Interviewer: This site on an N-acetyltransferase from Apibacter muscae mixes aromatic rings, charged side chains and exposed backbone. How does a 69-residue minibinder satisfy them all?

The target is: MKKEIKTSNTIHLQPSLENDKILLSPLLKEDFLSLYKVASDPEIWEQHPNQNRWKKEIFEVFFNGAIESKGAFKILDKETNQIIGSTRYYNFNPIENSICIGYTFFSKVCWGKGINPKVKNLMLNYIFKYVTIVYFHVGSENNRSQIAIERLGAKKIDEKEITYYGEKPKLNFIYKIDKSEWSNS

The starting binder is: MIYYEGYEFTEREARELLEAVRSARAFERAARRFGLTPAEARKLRRQLRYQIAGNGTADFDIIFGIYRR

This is the structural model for those sequences.
Amino acid sequence: MKKEIKTSNTIHLQPSLENDKILLSPLLKEDFLSLYKVASDPEIWEQHPNQNRWKKEIFEVFFNGAIESKGAFKILDKETNQIIGSTRYYNFNPIENSICIGYTFFSKVCWGKGINPKVKNLMLNYIFKYVTIVYFHVGSENNRSQIAIERLGAKKIDEKEITYYGEKPKLNFIYKIDKSEWSNS
Amino acid sequence: MIYYEGYEFTEREARELLEAVRSARAFERAARRFGLTPAEARKLRRQLRYQIAGNGTADFDIIFGIYRR
């Protein structure tokens, strides 16, 4: 019988996180239509490996996976109370004491305004109370995500070609931040 | 060792499960050999299928979060 791994360290992966302008709250099933309003723009996905995610049936699969993960957030603009995107913790590894942050996308009105690094900052400050390593897995053509995490001090540590359905292999970059290098005095 | 959804697998076990993911019967058969109950197998398969569809790939390293080289 395969045994479930039991750890003494339980991590809450969907806390409310906020600063003066942004609120991250747990993604809920009832958020589908509001989040899809953001995700339905094909331009959001142009730099992502799966460029068809703007299609409702494709996005629904992505969204259901987010709900099942128990690690996904809606991102709220506190001034308008509108959902402006989503992000997620995933792939917690209790032996390495590491986790991934990703599945991040934003409304186009947020691009170029430094919002992504601020969201990642909130997530890093929280999760480094519990883990020592955070990874980001980013497509080589996803320049928006690369810029955001590099501003946080993430270092590229590897490259890997990934074959996506119906496409030629695409290069992906692996980024890492160690807790010991994370400073936000 | 591969940690996935609260369980520990060898790389061989994880690869077999990923290869079987498209068939509920084949997946449950493989999972039973690795000591999972039918309910655990169904939950695990559902998670894998969502990740594969959401990422658009069944790449072992993407699905199982392998980042060390």
């Amino acid at each position: 019988m395969k045994k479930e791994i039991k750890t003494s360290n339980t991590i809450h992966l969907q806390p409310s996180l906020e600063n003066d302008k942004i609120l991250l709250s747990p993604l809920l099933k009832e958020d589908f239509l509001s989040l899809y309003k953001v995700a339905s723009d094909p331009e959001i996905w142009e730099q992502h490996p799966n460029q068809n995610r703007w299609k409702k049936e494709i996005f629904e699969v992505f969204f259901n996976g987010a709900i099942e993960s128990k690690g996904a957030f809606k991102i709220l603009d506190k001034e308008t109370n509108q959902i402006i995107g989503s992000t997620r913790y995933y792939n917690f590894n209790p032996i390495e004491n590491s986790i991934c942050i990703g599945y991040t996308f934003f409304s186009k009105v947020c691009w170029g305004k430094g919002i992504n690094p601020k969201v990642k900052n909130l997530m890093l400050n929280y999760i480094f109370k519990y883990v020592t390593i955070v990874y980001f897995h980013v497509g080589s053509e996803n320049n928006r995500s690369q810029i955001a995490i590099e501003r946080l001090g993430a270092k590229k540590i590897d490259e890997k070609e990934i074959t996506y359905y119906g496409e030629k292999p695409k290069l992906n970059f692996i980024y890492k931040i160690d807790k010991s290098e994370w400073s936000n005095s | 060792m591969i940690y996935y959804e609260g369980y520990e697998f060898t790389e061989r076990e994880a690869r077999e499960l990923l290869e079987a993911v498209r068939s509920a019967r084949a997946f449950e058969r493989a999972a039973r050999r690795f000591g999972l109950t039918p309910a655990e197998a169904r939950k695990l398969r559902r998670q894998l299928r969502y990740q594969i569809a959401g990422n658009g790939t069944a790449d072992f390293d993407i699905i199982f979060g392998i980042y060390r080289r």

Designer: We can compare variants, each built on the current lead, the best design so far. Every structure and binding outcome here is a computed prediction, not a measurement.

Interviewer: Is the binder variant p.Glu8Gln worse at binding than the starting design?

Designer: No, it is predicted to be equivalent, so the start stays. Either side chain rests against target Ile5, while a backbone hydrogen bond shifts from target Lys2 to Lys3. The negative charge seems dispensable.

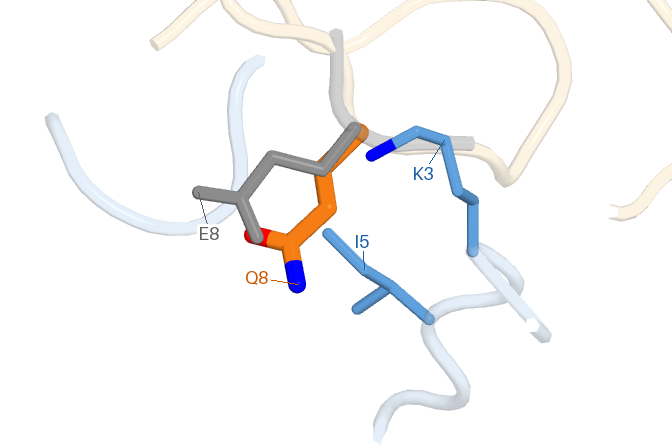
Replacement p.Glu8Gln beside target Lys3 and Ile5, with the old side chain gray, the new one orange and target residues blue. Here and below, any dashes link polar atoms that lie close in one sampled model; the text follows the consensus of the predictions, so the two can differ.

Interviewer: Should I expect p.Gly56Met/p.Tyr67His to change binding?

Designer: Yes, for the better in the model, and this becomes the current lead. Met56 keeps glycine's backbone bond to target Tyr165 and adds contact with target Asn50. His67 gives up target Cys100 but stays against target Tyr135 and Ile174, and hydrogen-bonds to target His137. Either replacement could be responsible.

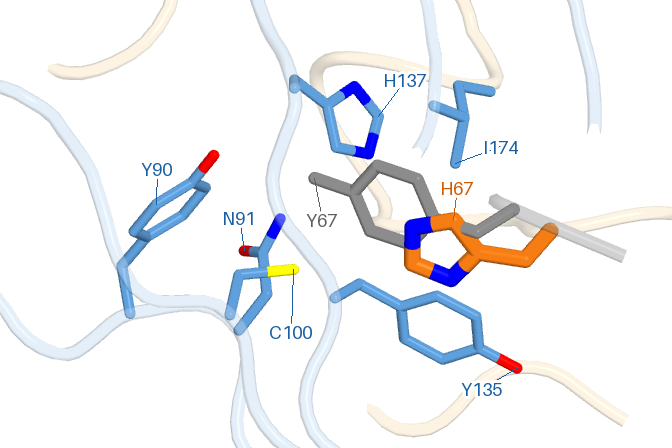
Replacement p.Tyr67His near target Cys100, Tyr135, His137 and Ile174.

Interviewer: With p.Asp61Ala/p.Phe64Leu, would the complex be more or less stable?

Designer: Far less stable, by prediction, with no reliable binding arrangement. Alanine cannot form Asp61's salt bridge to target Lys160, while Phe64 only grazes target Asn91 in the current lead. Their effects cannot be separated.

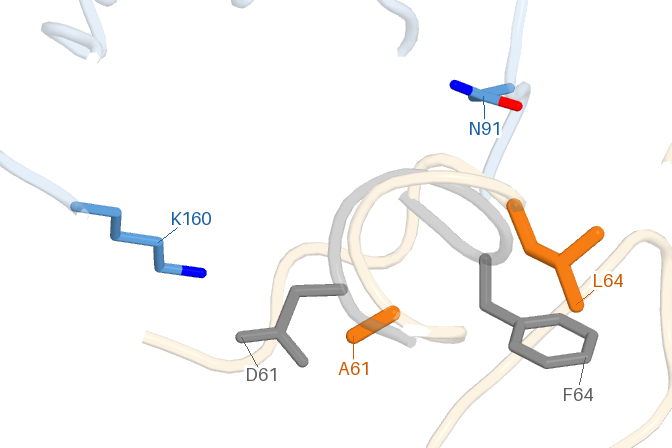
Replacements p.Asp61Ala/p.Phe64Leu with target Asn91 and Lys160.

Interviewer: Tell me what p.Asn55Leu does to affinity.

Designer: It raises predicted affinity greatly and is carried forward. Asn55, in the binder's third helix, hydrogen-bonds to target Tyr103. Leucine trades that bond for packing against both target Tyr90 and Tyr103, and burying a nonpolar group against those rings probably pays better. Nearby, Met56 loses its backbone bond to target Tyr165, which binder Arg22 now touches.

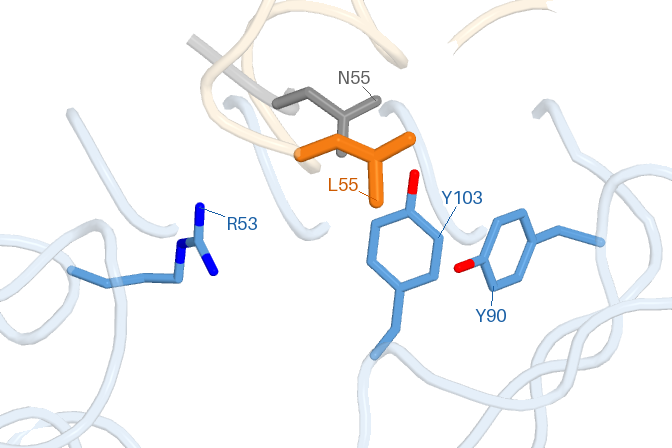
Replacement p.Asn55Leu among target Arg53, Tyr90 and Tyr103.

Interviewer: Would ordering p.Phe34Leu give me a better binder?

Designer: No, an equivalent one is expected, so the current lead stands. Phe34, in the second helix, only brushes target Lys2, and leucine lies against target Lys3. This edge of the interface apparently accepts either hydrophobic residue.

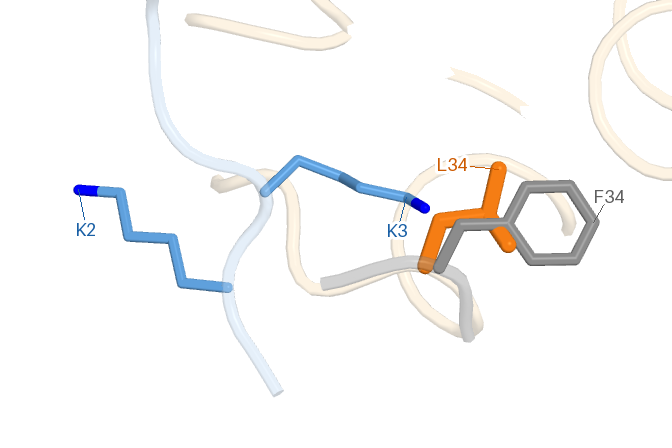
Replacement p.Phe34Leu near target Lys2 and Lys3.

Interviewer: What does p.Leu55Tyr do to binding?

Designer: It sharply weakens predicted binding. Tyrosine still meets target Tyr90 and Tyr103, even hydrogen-bonding to the former, but binder Tyr50 loses target Val61 and binder Ala53 loses its backbone bond to target Arg53. The larger ring may unseat the helix.

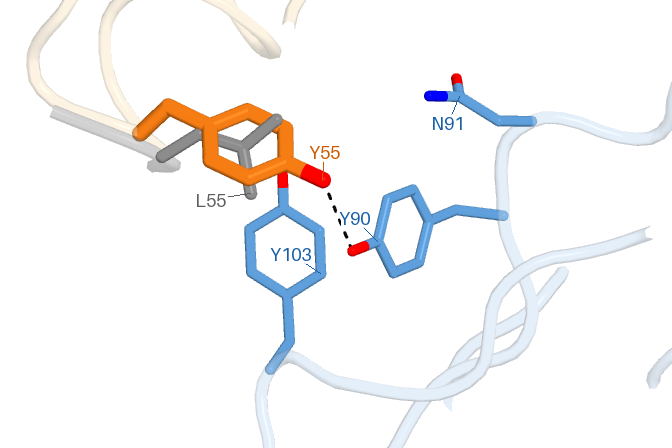
Replacement p.Leu55Tyr with target Tyr90, Asn91 and Tyr103.

Interviewer: Is p.Gln47Asn/p.Met56Leu worse than the current lead?

Designer: Yes, far worse in the model. The shorter Asn47 hardly reaches target Glu68, which Gln47 rests against. Leu56 keeps target Tyr164 and adds Tyr165 but abandons methionine's other partners, target Pro49 and Asn50. Lost reach at either position could explain it.

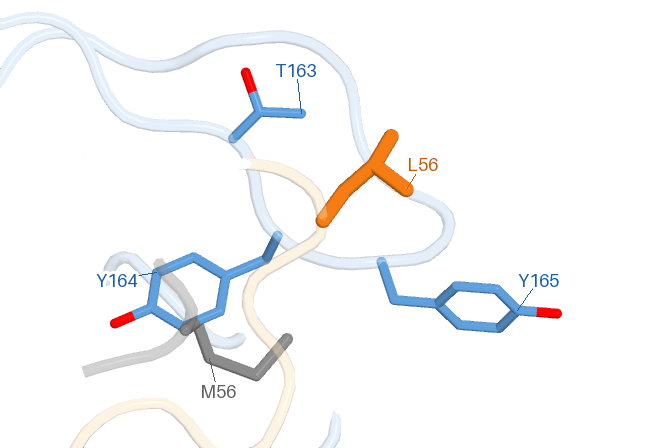
Replacement p.Met56Leu near target Thr163, Tyr164 and Tyr165, with the old binder overlaid on the new pose.

Interviewer: Would p.Tyr50Lys leave binding intact?

Designer: No, it is predicted to be much worse. Tyr50 spreads across a target helix at Val61, Asn64, Gly65 and Glu68. Lysine scarcely touches that glutamate despite its opposite charge, and binder Arg46 loses its salt bridge there. This surface seems to need a broad ring.

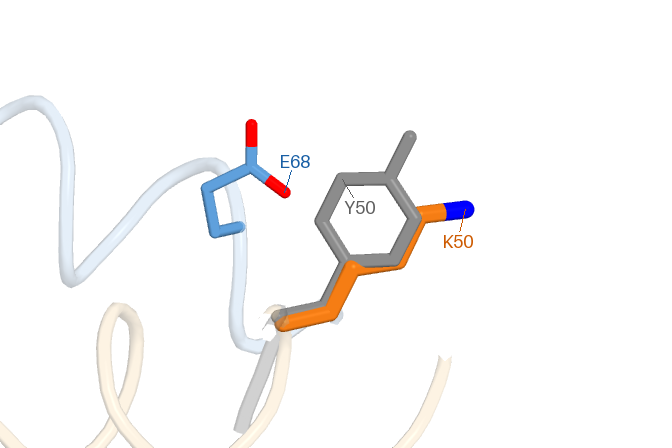
Replacement p.Tyr50Lys near target Glu68, with the old binder overlaid on the new pose.

Interviewer: Would p.Leu55Met make the complex more or less stable?

Designer: Less stable, according to the prediction. Methionine meets the same target rings, Tyr90 and Tyr103, but the neighboring contacts with target Val61 and Arg53 slip. Hydrophobicity alone seems insufficient; a flexible, unbranched chain may fit less snugly.

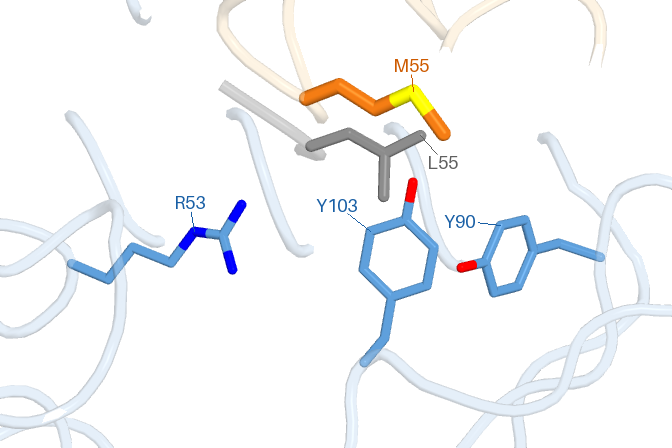
Replacement p.Leu55Met among target Arg53, Tyr90 and Tyr103.

Interviewer: And what does p.Leu55Ile do to affinity?

Designer: It lowers predicted affinity steeply. Isoleucine loses target Tyr90 and only skims target Arg53, Tyr103 and Tyr164. It is leucine's size but branches closer to the backbone, which probably keeps its bulk away from the rings.

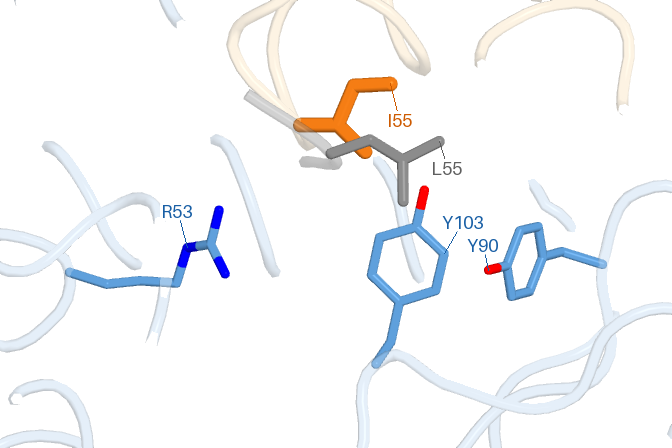
Replacement p.Leu55Ile among target Arg53, Tyr90 and Tyr103.

Interviewer: Would p.Phe64Ser be a better binder to order?

Designer: No, it is predicted to be far worse, and the model finds no dependable pose. Phe64's faint contact with target Asn91 does not explain that. The ring, in the fourth helix, may support the binder's own fold.

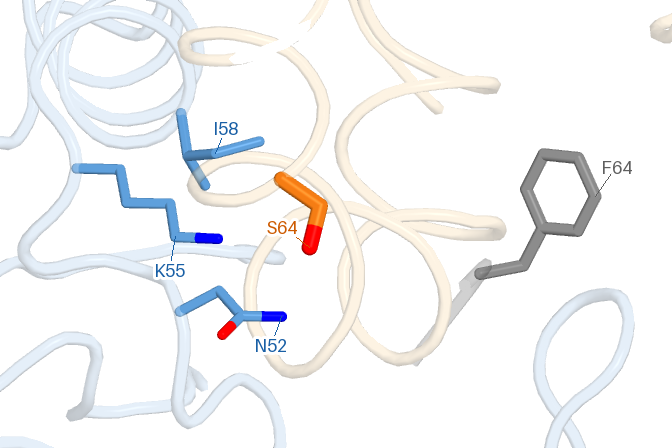
Replacement p.Phe64Ser with target Asn52, Lys55 and Ile58, the variant overlaid on the earlier design's pose.

Interviewer: What does p.Glu8Leu/p.Leu55Asn do to binding?

Designer: It weakens modelled binding greatly. Leu8 keeps glutamate's contacts and adds target Ile95, while Asn55 regains its hydrogen bond to target Tyr103 but loses target Tyr90. The earlier comparison makes position 55 the likely cause, though this pair cannot establish that.

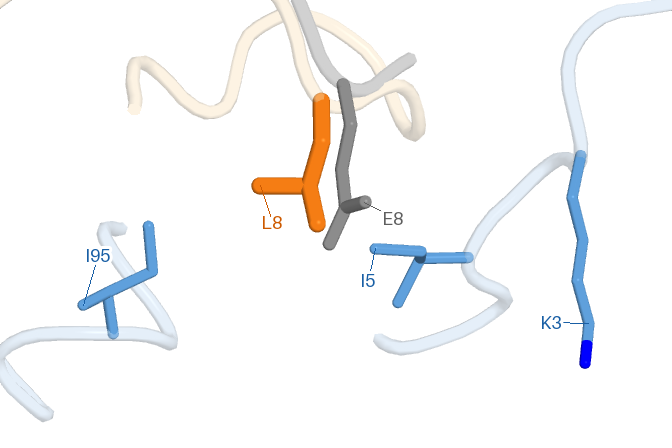
Replacement p.Glu8Leu near target Lys3, Ile5 and Ile95.

Interviewer: Is p.Gln47Arg/p.His67Arg worse than the current lead?

Designer: Yes, much worse by prediction. Arg47 adds a salt bridge and a hydrogen bond to target Glu68. Arg67 keeps target Tyr135 but loses target Ile174 and the bond to His137. Losing histidine's compact fit may outweigh the charge pair, though neither replacement is isolated.

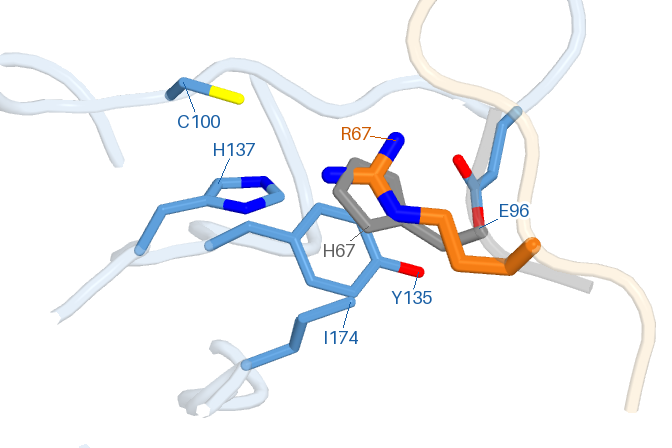
Replacement p.His67Arg near target Glu96, Cys100, Tyr135, His137 and Ile174.

Interviewer: Should I expect p.Glu8Tyr to change binding?

Designer: Yes, predicted binding improves, and this becomes the current lead. Position 8, on the second strand, leaves target Lys2 and Ile5 to settle against target Ile95. A ring plausibly covers that nonpolar side chain better than glutamate or glutamine can. Binder Ile62 also gains contact with target Ile162.

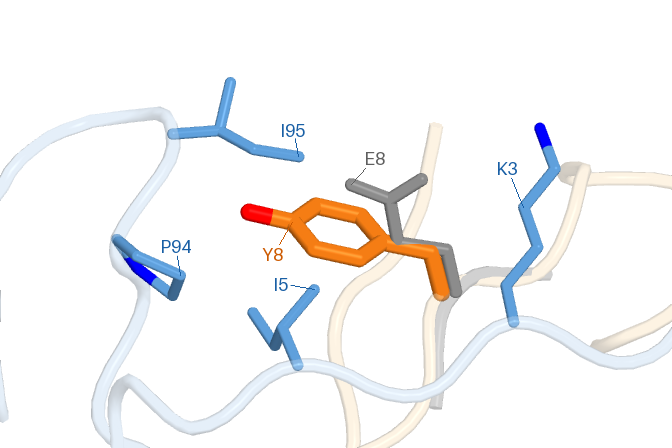
Replacement p.Glu8Tyr near target Lys3, Ile5, Pro94 and Ile95.

Interviewer: How would p.Glu13Asn/p.Phe34Ser affect the complex's stability?

Designer: The model makes it less stable. The old residues hardly touch target Met1, whereas Asn13 hydrogen-bonds to its backbone and Ser34 to that of target Lys3. But binder Leu55 loses target Tyr90. Bonds to a probably mobile chain end may be poor compensation.

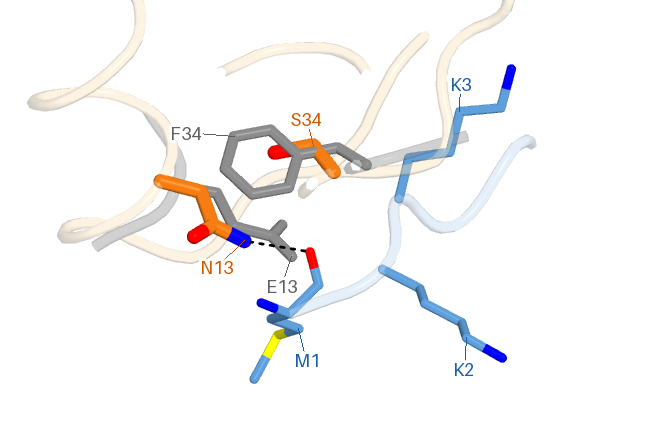
Replacements p.Glu13Asn/p.Phe34Ser near target Met1, Lys2 and Lys3.

Interviewer: Tell me what p.Leu55Asn alone does to affinity.

Designer: It lowers computed affinity sharply. Again the hydrogen bond to target Tyr103 returns and packing against target Tyr90 disappears. So this replacement could by itself account for the drop seen when it accompanies p.Glu8Leu.

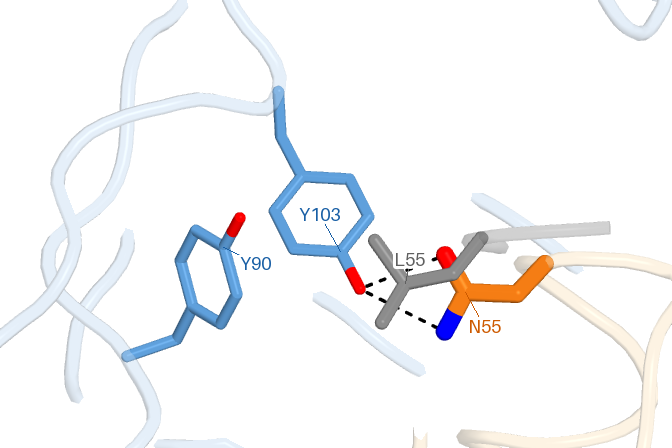
Replacement p.Leu55Asn beside target Tyr90 and Tyr103.

Interviewer: Would ordering p.Arg33Trp/p.Tyr50His give me a better binder?

Designer: No, a far worse one is expected. Position 33 makes no lasting target contact either way. His50 keeps target Asn64, Gly65 and Glu68 but loses Val61. The smaller ring may cover too little, although tryptophan could also disturb the binder.

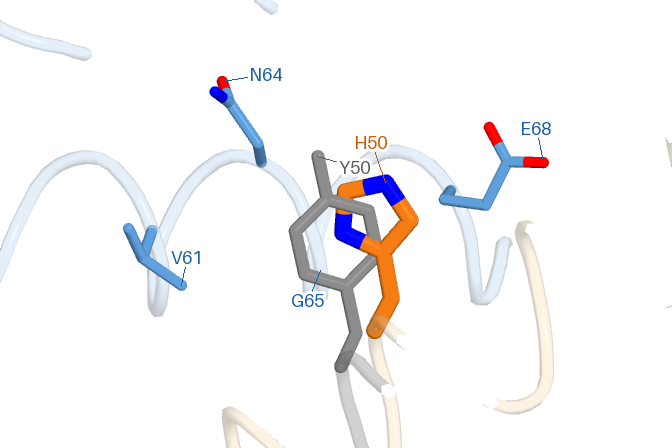
Replacement p.Tyr50His against target Val61, Asn64, Gly65 and Glu68.

Interviewer: What does p.Tyr8Ile/p.Gly54Met do to binding?

Designer: It weakens predicted binding greatly. Ile8 swaps target Ile95 for Ile5. Met54 keeps glycine's backbone bond to target Arg53 and reaches target Phe62 and Tyr103, but binder Leu55 loses target Tyr90. Crowding beside leucine is plausible, yet either replacement may contribute.

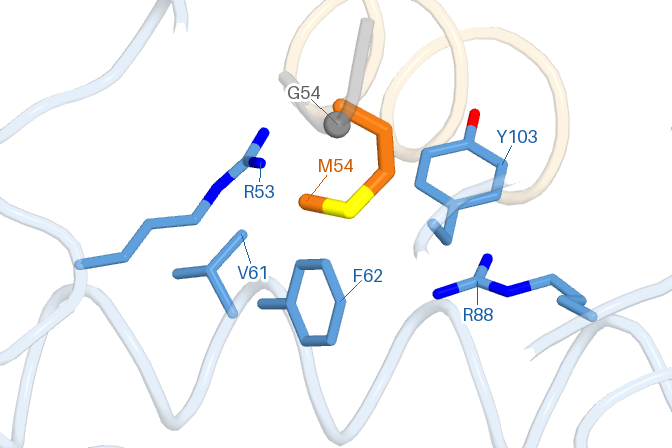
Replacement p.Gly54Met among target Arg53, Val61, Phe62, Arg88 and Tyr103.

Interviewer: Which design comes out best overall?

Designer: The one carrying p.Glu8Tyr/p.Asn55Leu/p.Gly56Met/p.Tyr67His. It is predicted to bind far better than the start, with a confidently modelled interface.

Its sequence is: MIYYEGYYFTEREARELLEAVRSARAFERAARRFGLTPAEARKLRRQLRYQIAGLMTADFDIIFGIHRR

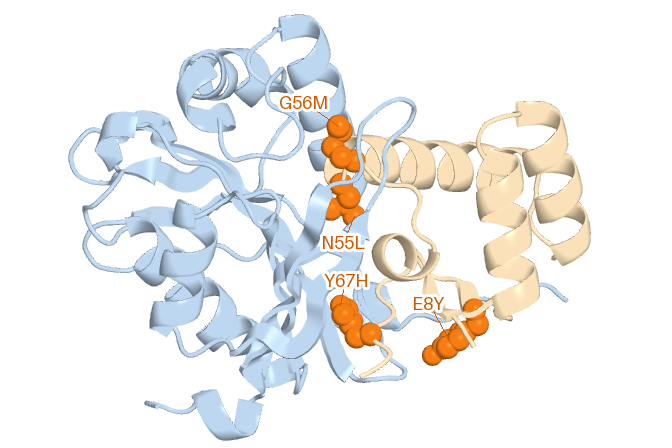
The whole final complex, with the target pale blue, the binder pale orange and side chains that differ from the start as orange spheres.

Interviewer: So what does this target want from a binder?

Designer: The predictions favor closely fitted packing. Above all, that means leucine at binder position 55 against target Tyr90 and Tyr103, and tyrosine at 50 across the target helix from Val61 to Glu68. Tyrosine at 8 suits target Ile95. With less certainty, since they change only in pairs, they favor long Met56 by target Pro49 and Asn50, compact His67 bonded to target His137, Gln47 by target Glu68, and tiny Gly54. Binder salt bridges from Arg46 to target Glu68 and from Asp59 to target Lys160 complete the interface.

They argue against polar, bulkier or differently branched residues at 55, lysine at 50, and serine in place of Phe64, however little that ring touches the target. Extra hydrogen bonds or salt bridges do not appear to repay lost packing.